Changing an antibody Fv against AF_0905

The target is the UPF0292 protein AF_0905 from Archaeoglobus fulgidus.

Target sequence: MEDYKPFFEAIDELKEKSENGWVVVVEGKKDVRSLRAIGVSGEIVVFTGYASTADTLKDRKVIILTDSDAKGMEIEKGLVEALKTYGKIPDVEIKRKIFSNVRKEISKVEEISAFYEKISGIEL

Starting Fv, with heavy and light chains each numbered sequentially: VH: EVQLVQSGAEVKKPGSSVKVSCKASGGTFSDYAISWVRQAPGQGLEWMGRIIPIFGDANYAQKFQGRVTITADESTSTAYMELSSLRSEDTAVYYCARESYYRPSGYYFDYWGQGTLVTVSS VL: NFMLTQPHSVSESPGKTVTISCTRSSGSIADNYVKWYQQRPGSAPTTVIYEDNQRPSGVPDRFSGSIDSSSNSASLTISGLKTEDEADYYCQSYDSSTYHWVFGGGTKLTVL

Structure prediction before any mutation:
Amino acid sequence: MEDYKPFFEAIDELKEKSENGWVVVVEGKKDVRSLRAIGVSGEIVVFTGYASTADTLKDRKVIILTDSDAKGMEIEKGLVEALKTYGKIPDVEIKRKIFSNVRKEISKVEEISAFYEKISGIEL
Amino acid sequence: EVQLVQSGAEVKKPGSSVKVSCKASGGTFSDYAISWVRQAPGQGLEWMGRIIPIFGDANYAQKFQGRVTITADESTSTAYMELSSLRSEDTAVYYCARESYYRPSGYYFDYWGQGTLVTVSS
Amino acid sequence: NFMLTQPHSVSESPGKTVTISCTRSSGSIADNYVKWYQQRPGSAPTTVIYEDNQRPSGVPDRFSGSIDSSSNSASLTISGLKTEDEADYYCQSYDSSTYHWVFGGGTKLTVL
């Protein structure tokens, strides 16, 4: 029996932080569309490179929301290291909370909106 | 404008090593991974490994593990690939390529060096 | 670890359409994006398709890419063939389990 309550709670936390000035970093435009569809309303930045993205975000509160696969973890690690040079510690835990109970079904941020619609019954 | 410029062609004897350089310009070197790909005469492309300069860590294809070393020097924006214990079958054109993470979408090698011919002959 | 298998060669007349296949040996073709590169003799490869079916700026719309999950393959389709399309074509995907890039064996396209 799959319990999706932790997934919905993580999505609610993401939306709340986004509304409160946290910038969400994603890998691509499809990820942006997916997050907008589920109600993430704050600023979303697409990763363009480790140093350049970190420089853009050096004065911001940051959530890293890359895919839950090997490439996404690599980008996350590199961006954490790049932000460290500005004394910034980004939130990487929301991503883990989102995917921890659903990794059998999805691993990509772009899949979140369709999955949310499927398990909630809410048409987006 | 992004450019990847590689060092010149080399002729090597079996058992020796070669080190090919790849100097990046026109972009931010620490933004990207640099991959190395080779192509033997009349053959296809073969990925050898890559480095992400901001980490300093390299990742190698299993076939080359133990013989290849990939490094990067951020101060000169240059990546290096060194292949040791050369054999005649290592005769190939060696390319460096930049991994793009977003344009406007996805991951691919967006810029390639011009290639470096390495000939291994006795 | 997976392999990407392409036909060794294909040929077709100018103005016609050709399709080059790229079959993944294990795991799903849909797990990672597929890219296609064009390589003319003596030149470095260039990208003609990324993200399965997207074209970089400057690539003609007669180049298209697709995914077929039932055959576990990707396809590059070139319509309205021109003699300048004669080249080697490679598919590529990422192996998330090993952090390795995998190239297909390549396909020589001849335009006759």

All structures and outcomes here are computed predictions about the interface, not measurements.

Q: Round 1 makes heavy S100G, R103H and P104S in CDR-H3. The starting design has no reliable placement on the target, so its contacts are unknown. Is this a gain, a loss or neutral for predicted binding?

A: Neutral. The variant fares as poorly as the start, which remains the current lead.

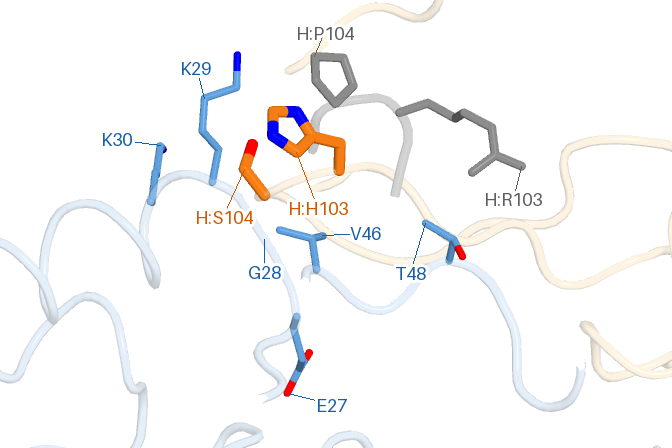
Heavy R103H and P104S near target E27, K29 and V46, with old side chains gray, new ones orange and target residues blue. These views use one predicted model apiece and draw its polar contacts as dashes; only those that persist from model to model count as bonds in the text.

Q: Round 2 makes light D31Y in CDR-L1 and light S96F in CDR-L3, where no contacts are known. Do these aromatic side chains leave predicted binding unchanged?

A: Yes, it is just as poor. The placement stays uncertain, and neither change is kept.

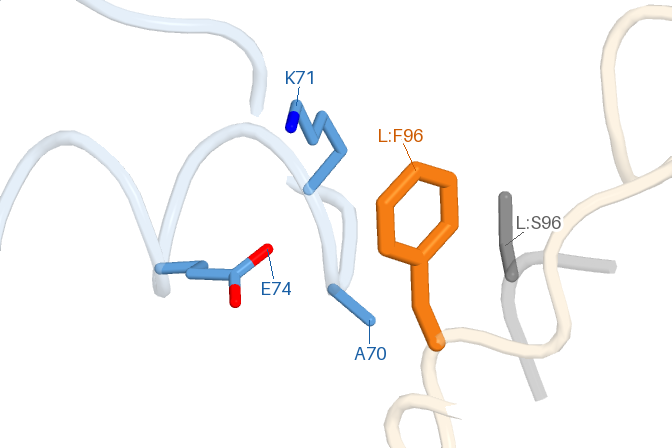
Light S96F with target A70, K71 and E74.

Q: Round 3 tries heavy R103H alone, replacing an arginine that has no established partner. How does it look for binding?

A: Unremarkable, with predicted binding as weak as before. Trading the long, positive side chain for histidine does not settle the placement.

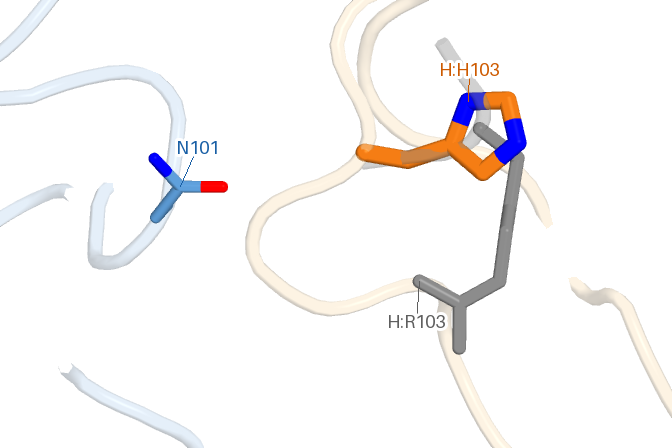
Heavy R103H near target N101, with the old binder laid onto the new pose.

Q: Round 4 makes heavy P104G and S105T in CDR-H3, again without known contacts. Would you label it gain, loss or neutral?

A: A predicted gain, and this becomes the current lead. The placement is still too uncertain for contacts to explain why. Glycine may allow a loop shape that proline forbids, but the two changes cannot be credited separately.

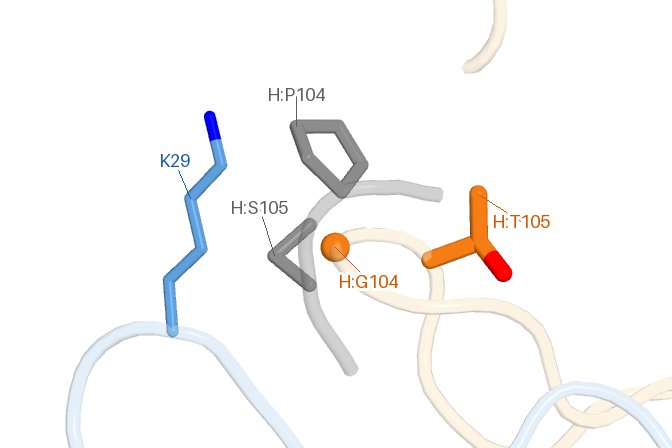
Heavy P104G and S105T with target K29.

Q: Round 5 makes heavy Y102V, removing a CDR-H3 ring whose partners are unknown. Does binding stay unchanged?

A: No, predicted binding goes down, so tyrosine stays. Its size or hydroxyl may matter, though there are no dependable contacts to show it.

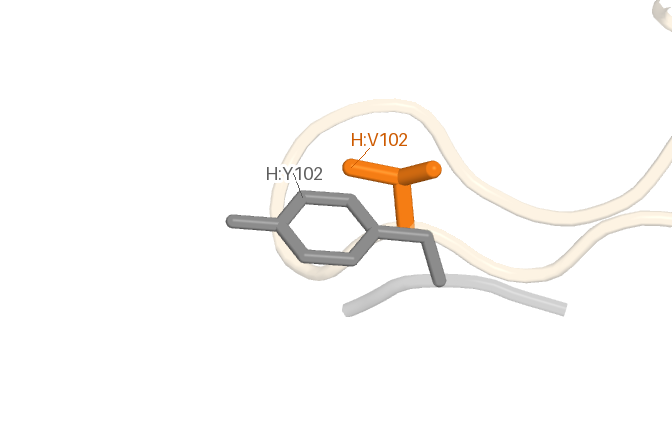
Heavy Y102V, with the old binder laid onto the new pose and no target residue near enough to draw.

Q: Round 6 makes heavy Y107W, enlarging another CDR-H3 ring with no established contacts. How does that look for binding?

A: Poor; modelled binding deteriorates, and the change is dropped. With neither design reliably placed, the cause is unclear.

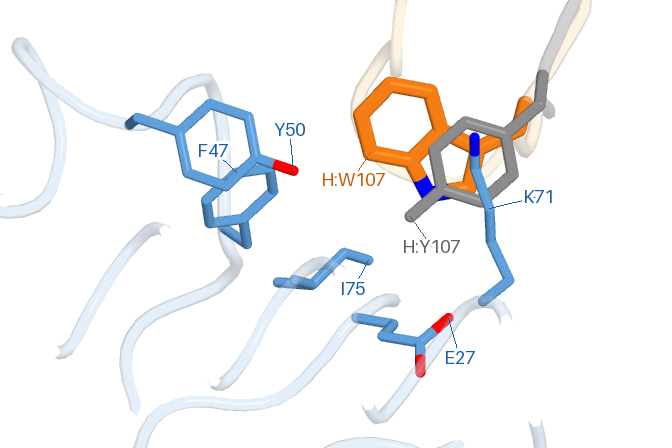
Heavy Y107W with target F47, Y50, K71 and I75.

Q: Round 7 makes heavy G104D and T105S, at loop positions whose contacts are still unresolved. Gain, loss or neutral?

A: About neutral in the prediction, so the current lead stands. This variant does have a credible placement: heavy D104 rests against target G28 and K29 and hydrogen bonds to the K29 backbone, while heavy S105 finds no lasting partner. A carboxylate suits a backbone amide, yet the pair brings no clear benefit.

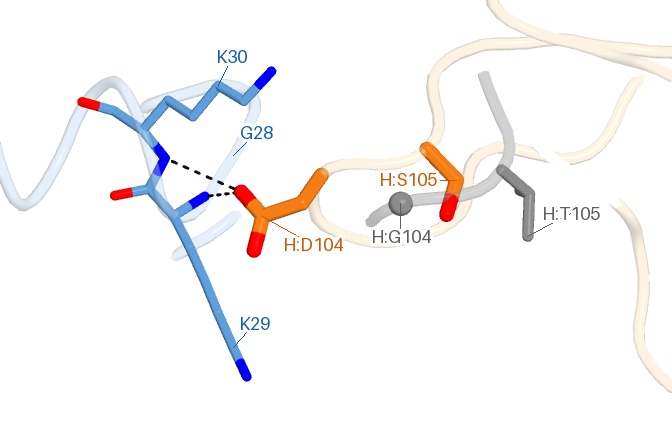
Heavy G104D and T105S with target G28, K29 and K30.

Q: Round 8 rearranges charge along the same unresolved stretch with heavy R103D, G104S and T105R. Does it leave binding unchanged?

A: No, computed binding falls, and all three are discarded. The shifted charges or reduced flexibility could be responsible, but no trustworthy contacts tell them apart.

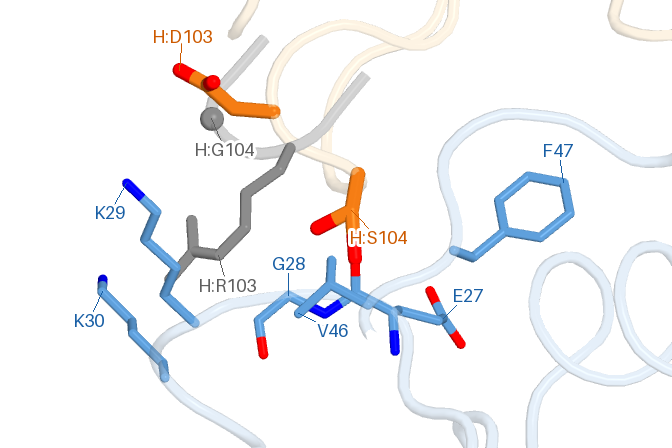
Heavy R103D and G104S with target E27, K29, V46 and F47.

Q: Round 9 makes light S96V and Y99L in CDR-L3, replacing two hydroxyl-bearing residues with no known partners. How does this look for binding?

A: Mildly promising: predicted binding improves slightly, and both changes join the current lead. The Fv now has a credible placement, with light V96 against target D69 and light L99 against target A70. Aliphatic side chains may fit this patch more easily.

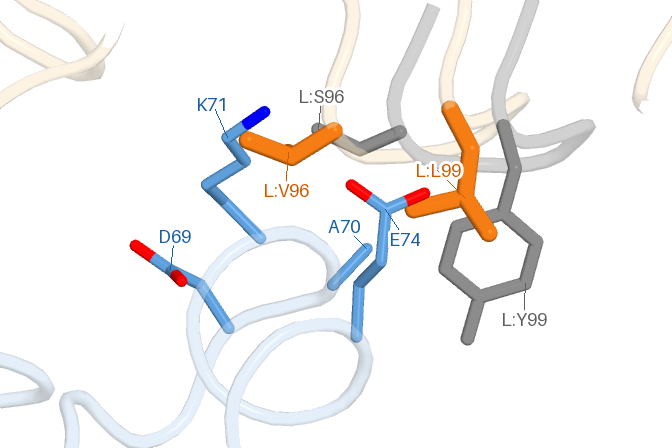
Light S96V and Y99L with target D69, A70, K71 and E74.

Q: Round 10 makes light L99Y, restoring tyrosine where leucine touches target A70. Is that a gain, a loss or neutral?

A: A predicted loss, and the placement becomes uncertain again. Leucine stays. Because only this position changes, leucine appears the better fit in this background, perhaps because it is more compact.

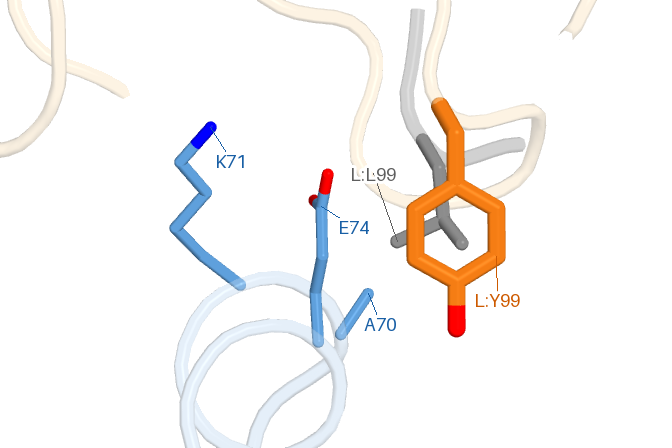
Light L99Y with target A70, K71 and E74.

Q: Round 11 pairs light L99Y with heavy G104E. The leucine touches target A70, while the glycine only grazes target E27, G28, V46 and F47. Is binding left unchanged?

A: Yes, predicted binding is about the same, and the current lead stays. Heavy E104 lies against target G28 and hydrogen bonds to the target K29 backbone, while light Y99 meets target A70. Contacts also shift around target T48, Y50 and S52. Given round 10, the glutamate may be offsetting a cost of the tyrosine.

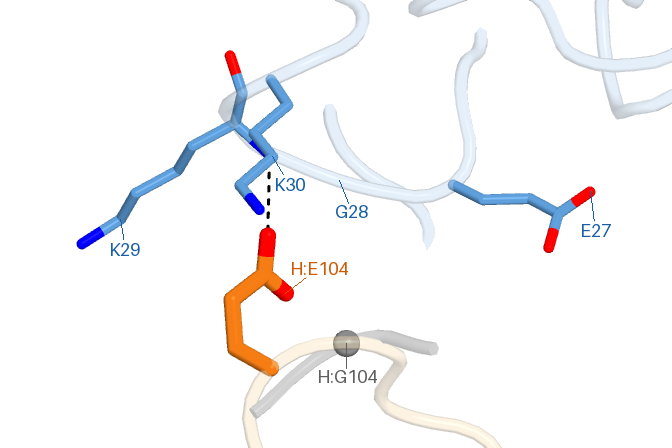
Heavy G104E with target E27, G28, K29 and K30, the old binder overlaid on the new pose.

Q: Round 12 makes heavy T105D, where threonine just brushes target K29. How does it look for binding?

A: Unremarkable, with little predicted difference, so threonine stays. Aspartate could in principle pair with that lysine, but it forms no consistent contact with the target.

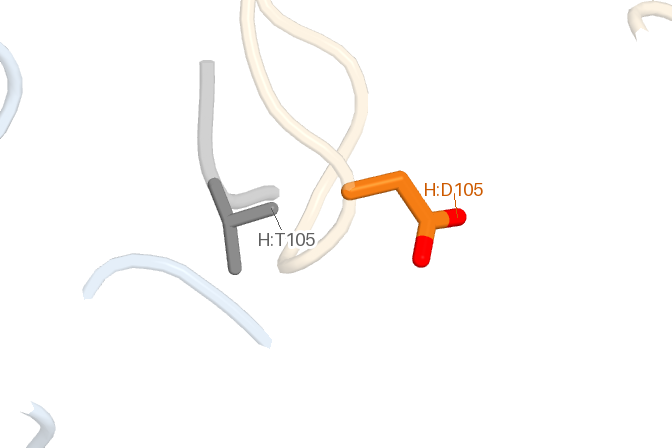
Heavy T105D, with the old binder overlaid on the new pose and no target residue within drawing range.

Q: Round 13 combines heavy A33H in CDR-H1, heavy Y107W and light N32D in CDR-L1. Heavy Y107 sits against target K71 and I75, while the other two lack stable contacts. Gain, loss or neutral?

A: A large predicted gain, and all three enter the current lead. Heavy H33 presses against target Y50 and hydrogen bonds to it, and heavy W107 lies against target F47 and Y50. Light D32 has no regular partner. Elsewhere, heavy I54 reaches target G78 and heavy Y101 bonds to the target E27 backbone, while light V96 leaves target D69.

Two rings gathering around target Y50 plausibly explain the gain, though no single change can claim it. Heavy Y107W alone loses in round 6, so its value seems to depend on the surrounding sequence.

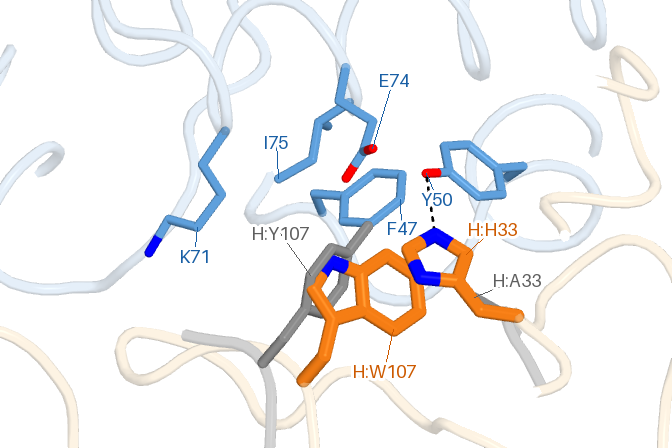
Heavy A33H and Y107W with target F47, Y50, K71, E74 and I75.

Q: Round 14 makes heavy H33L and, in CDR-L3, light Y94E. The histidine touches and hydrogen bonds to target Y50, and the tyrosine rests on target K71. Do these leave binding unchanged?

A: No, predicted binding goes down, and neither is kept. Heavy L33 scarcely reaches target Y50. Light E94 forms a salt bridge with target K71, but the one between heavy R50 and target E74 disappears, as does the contact of heavy I54 with target G78. The new charge pair apparently cannot repay these losses.

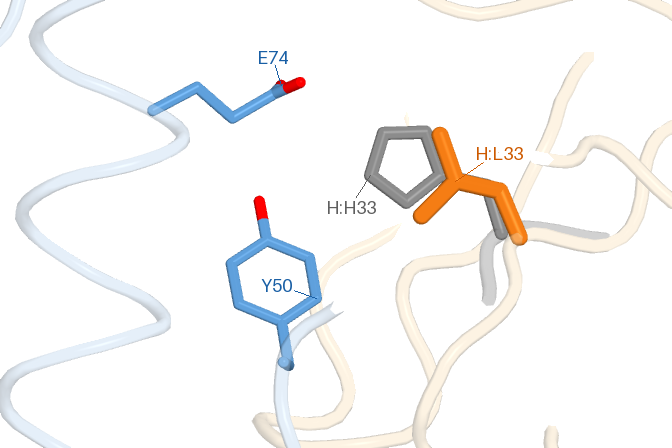
Heavy H33L with target Y50 and E74.

The best design overall comes from round 13. It carries heavy A33H, P104G, S105T and Y107W with light N32D, S96V and Y99L, and is predicted to bind far better than the start, through a confidently modelled interface.

Final sequence: VH: EVQLVQSGAEVKKPGSSVKVSCKASGGTFSDYHISWVRQAPGQGLEWMGRIIPIFGDANYAQKFQGRVTITADESTSTAYMELSSLRSEDTAVYYCARESYYRGTGWYFDYWGQGTLVTVSS VL: NFMLTQPHSVSESPGKTVTISCTRSSGSIADDYVKWYQQRPGSAPTTVIYEDNQRPSGVPDRFSGSIDSSSNSASLTISGLKTEDEADYYCQSYDVSTLHWVFGGGTKLTVL

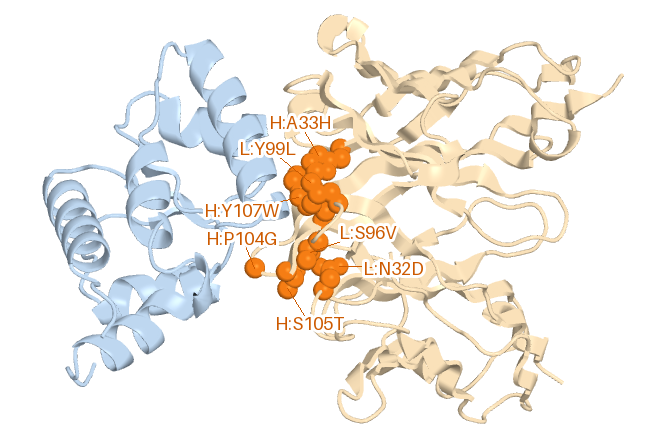
The whole final complex, with the target pale blue, the binder pale orange and side chains that differ from the start as orange spheres.

The predictions favor a binder that surrounds target Y50 and F47 with rings: a hydrogen-bonding histidine at heavy 33, tryptophan at heavy 107 in its company, and tyrosine at heavy 101. Heavy D31 adds hydrogen bonds along target Y50 to S52. Hydrophobic heavy I52, I54 and F55 cover the target helix from E74 to A82, with salt bridges from heavy R50 to target E74 and heavy D57 to target K77.

They also favor leucine at light 99 beside target A70, and retain tyrosine at light 94 against target K71. Glycine at heavy 104 bonds backbone to backbone with target E27, though acidic residues seem tolerated there in earlier backgrounds. The predictions argue against shrinking heavy Y102 to valine, restoring light Y99 alone, or giving up the hold on target Y50 while adding a salt bridge elsewhere.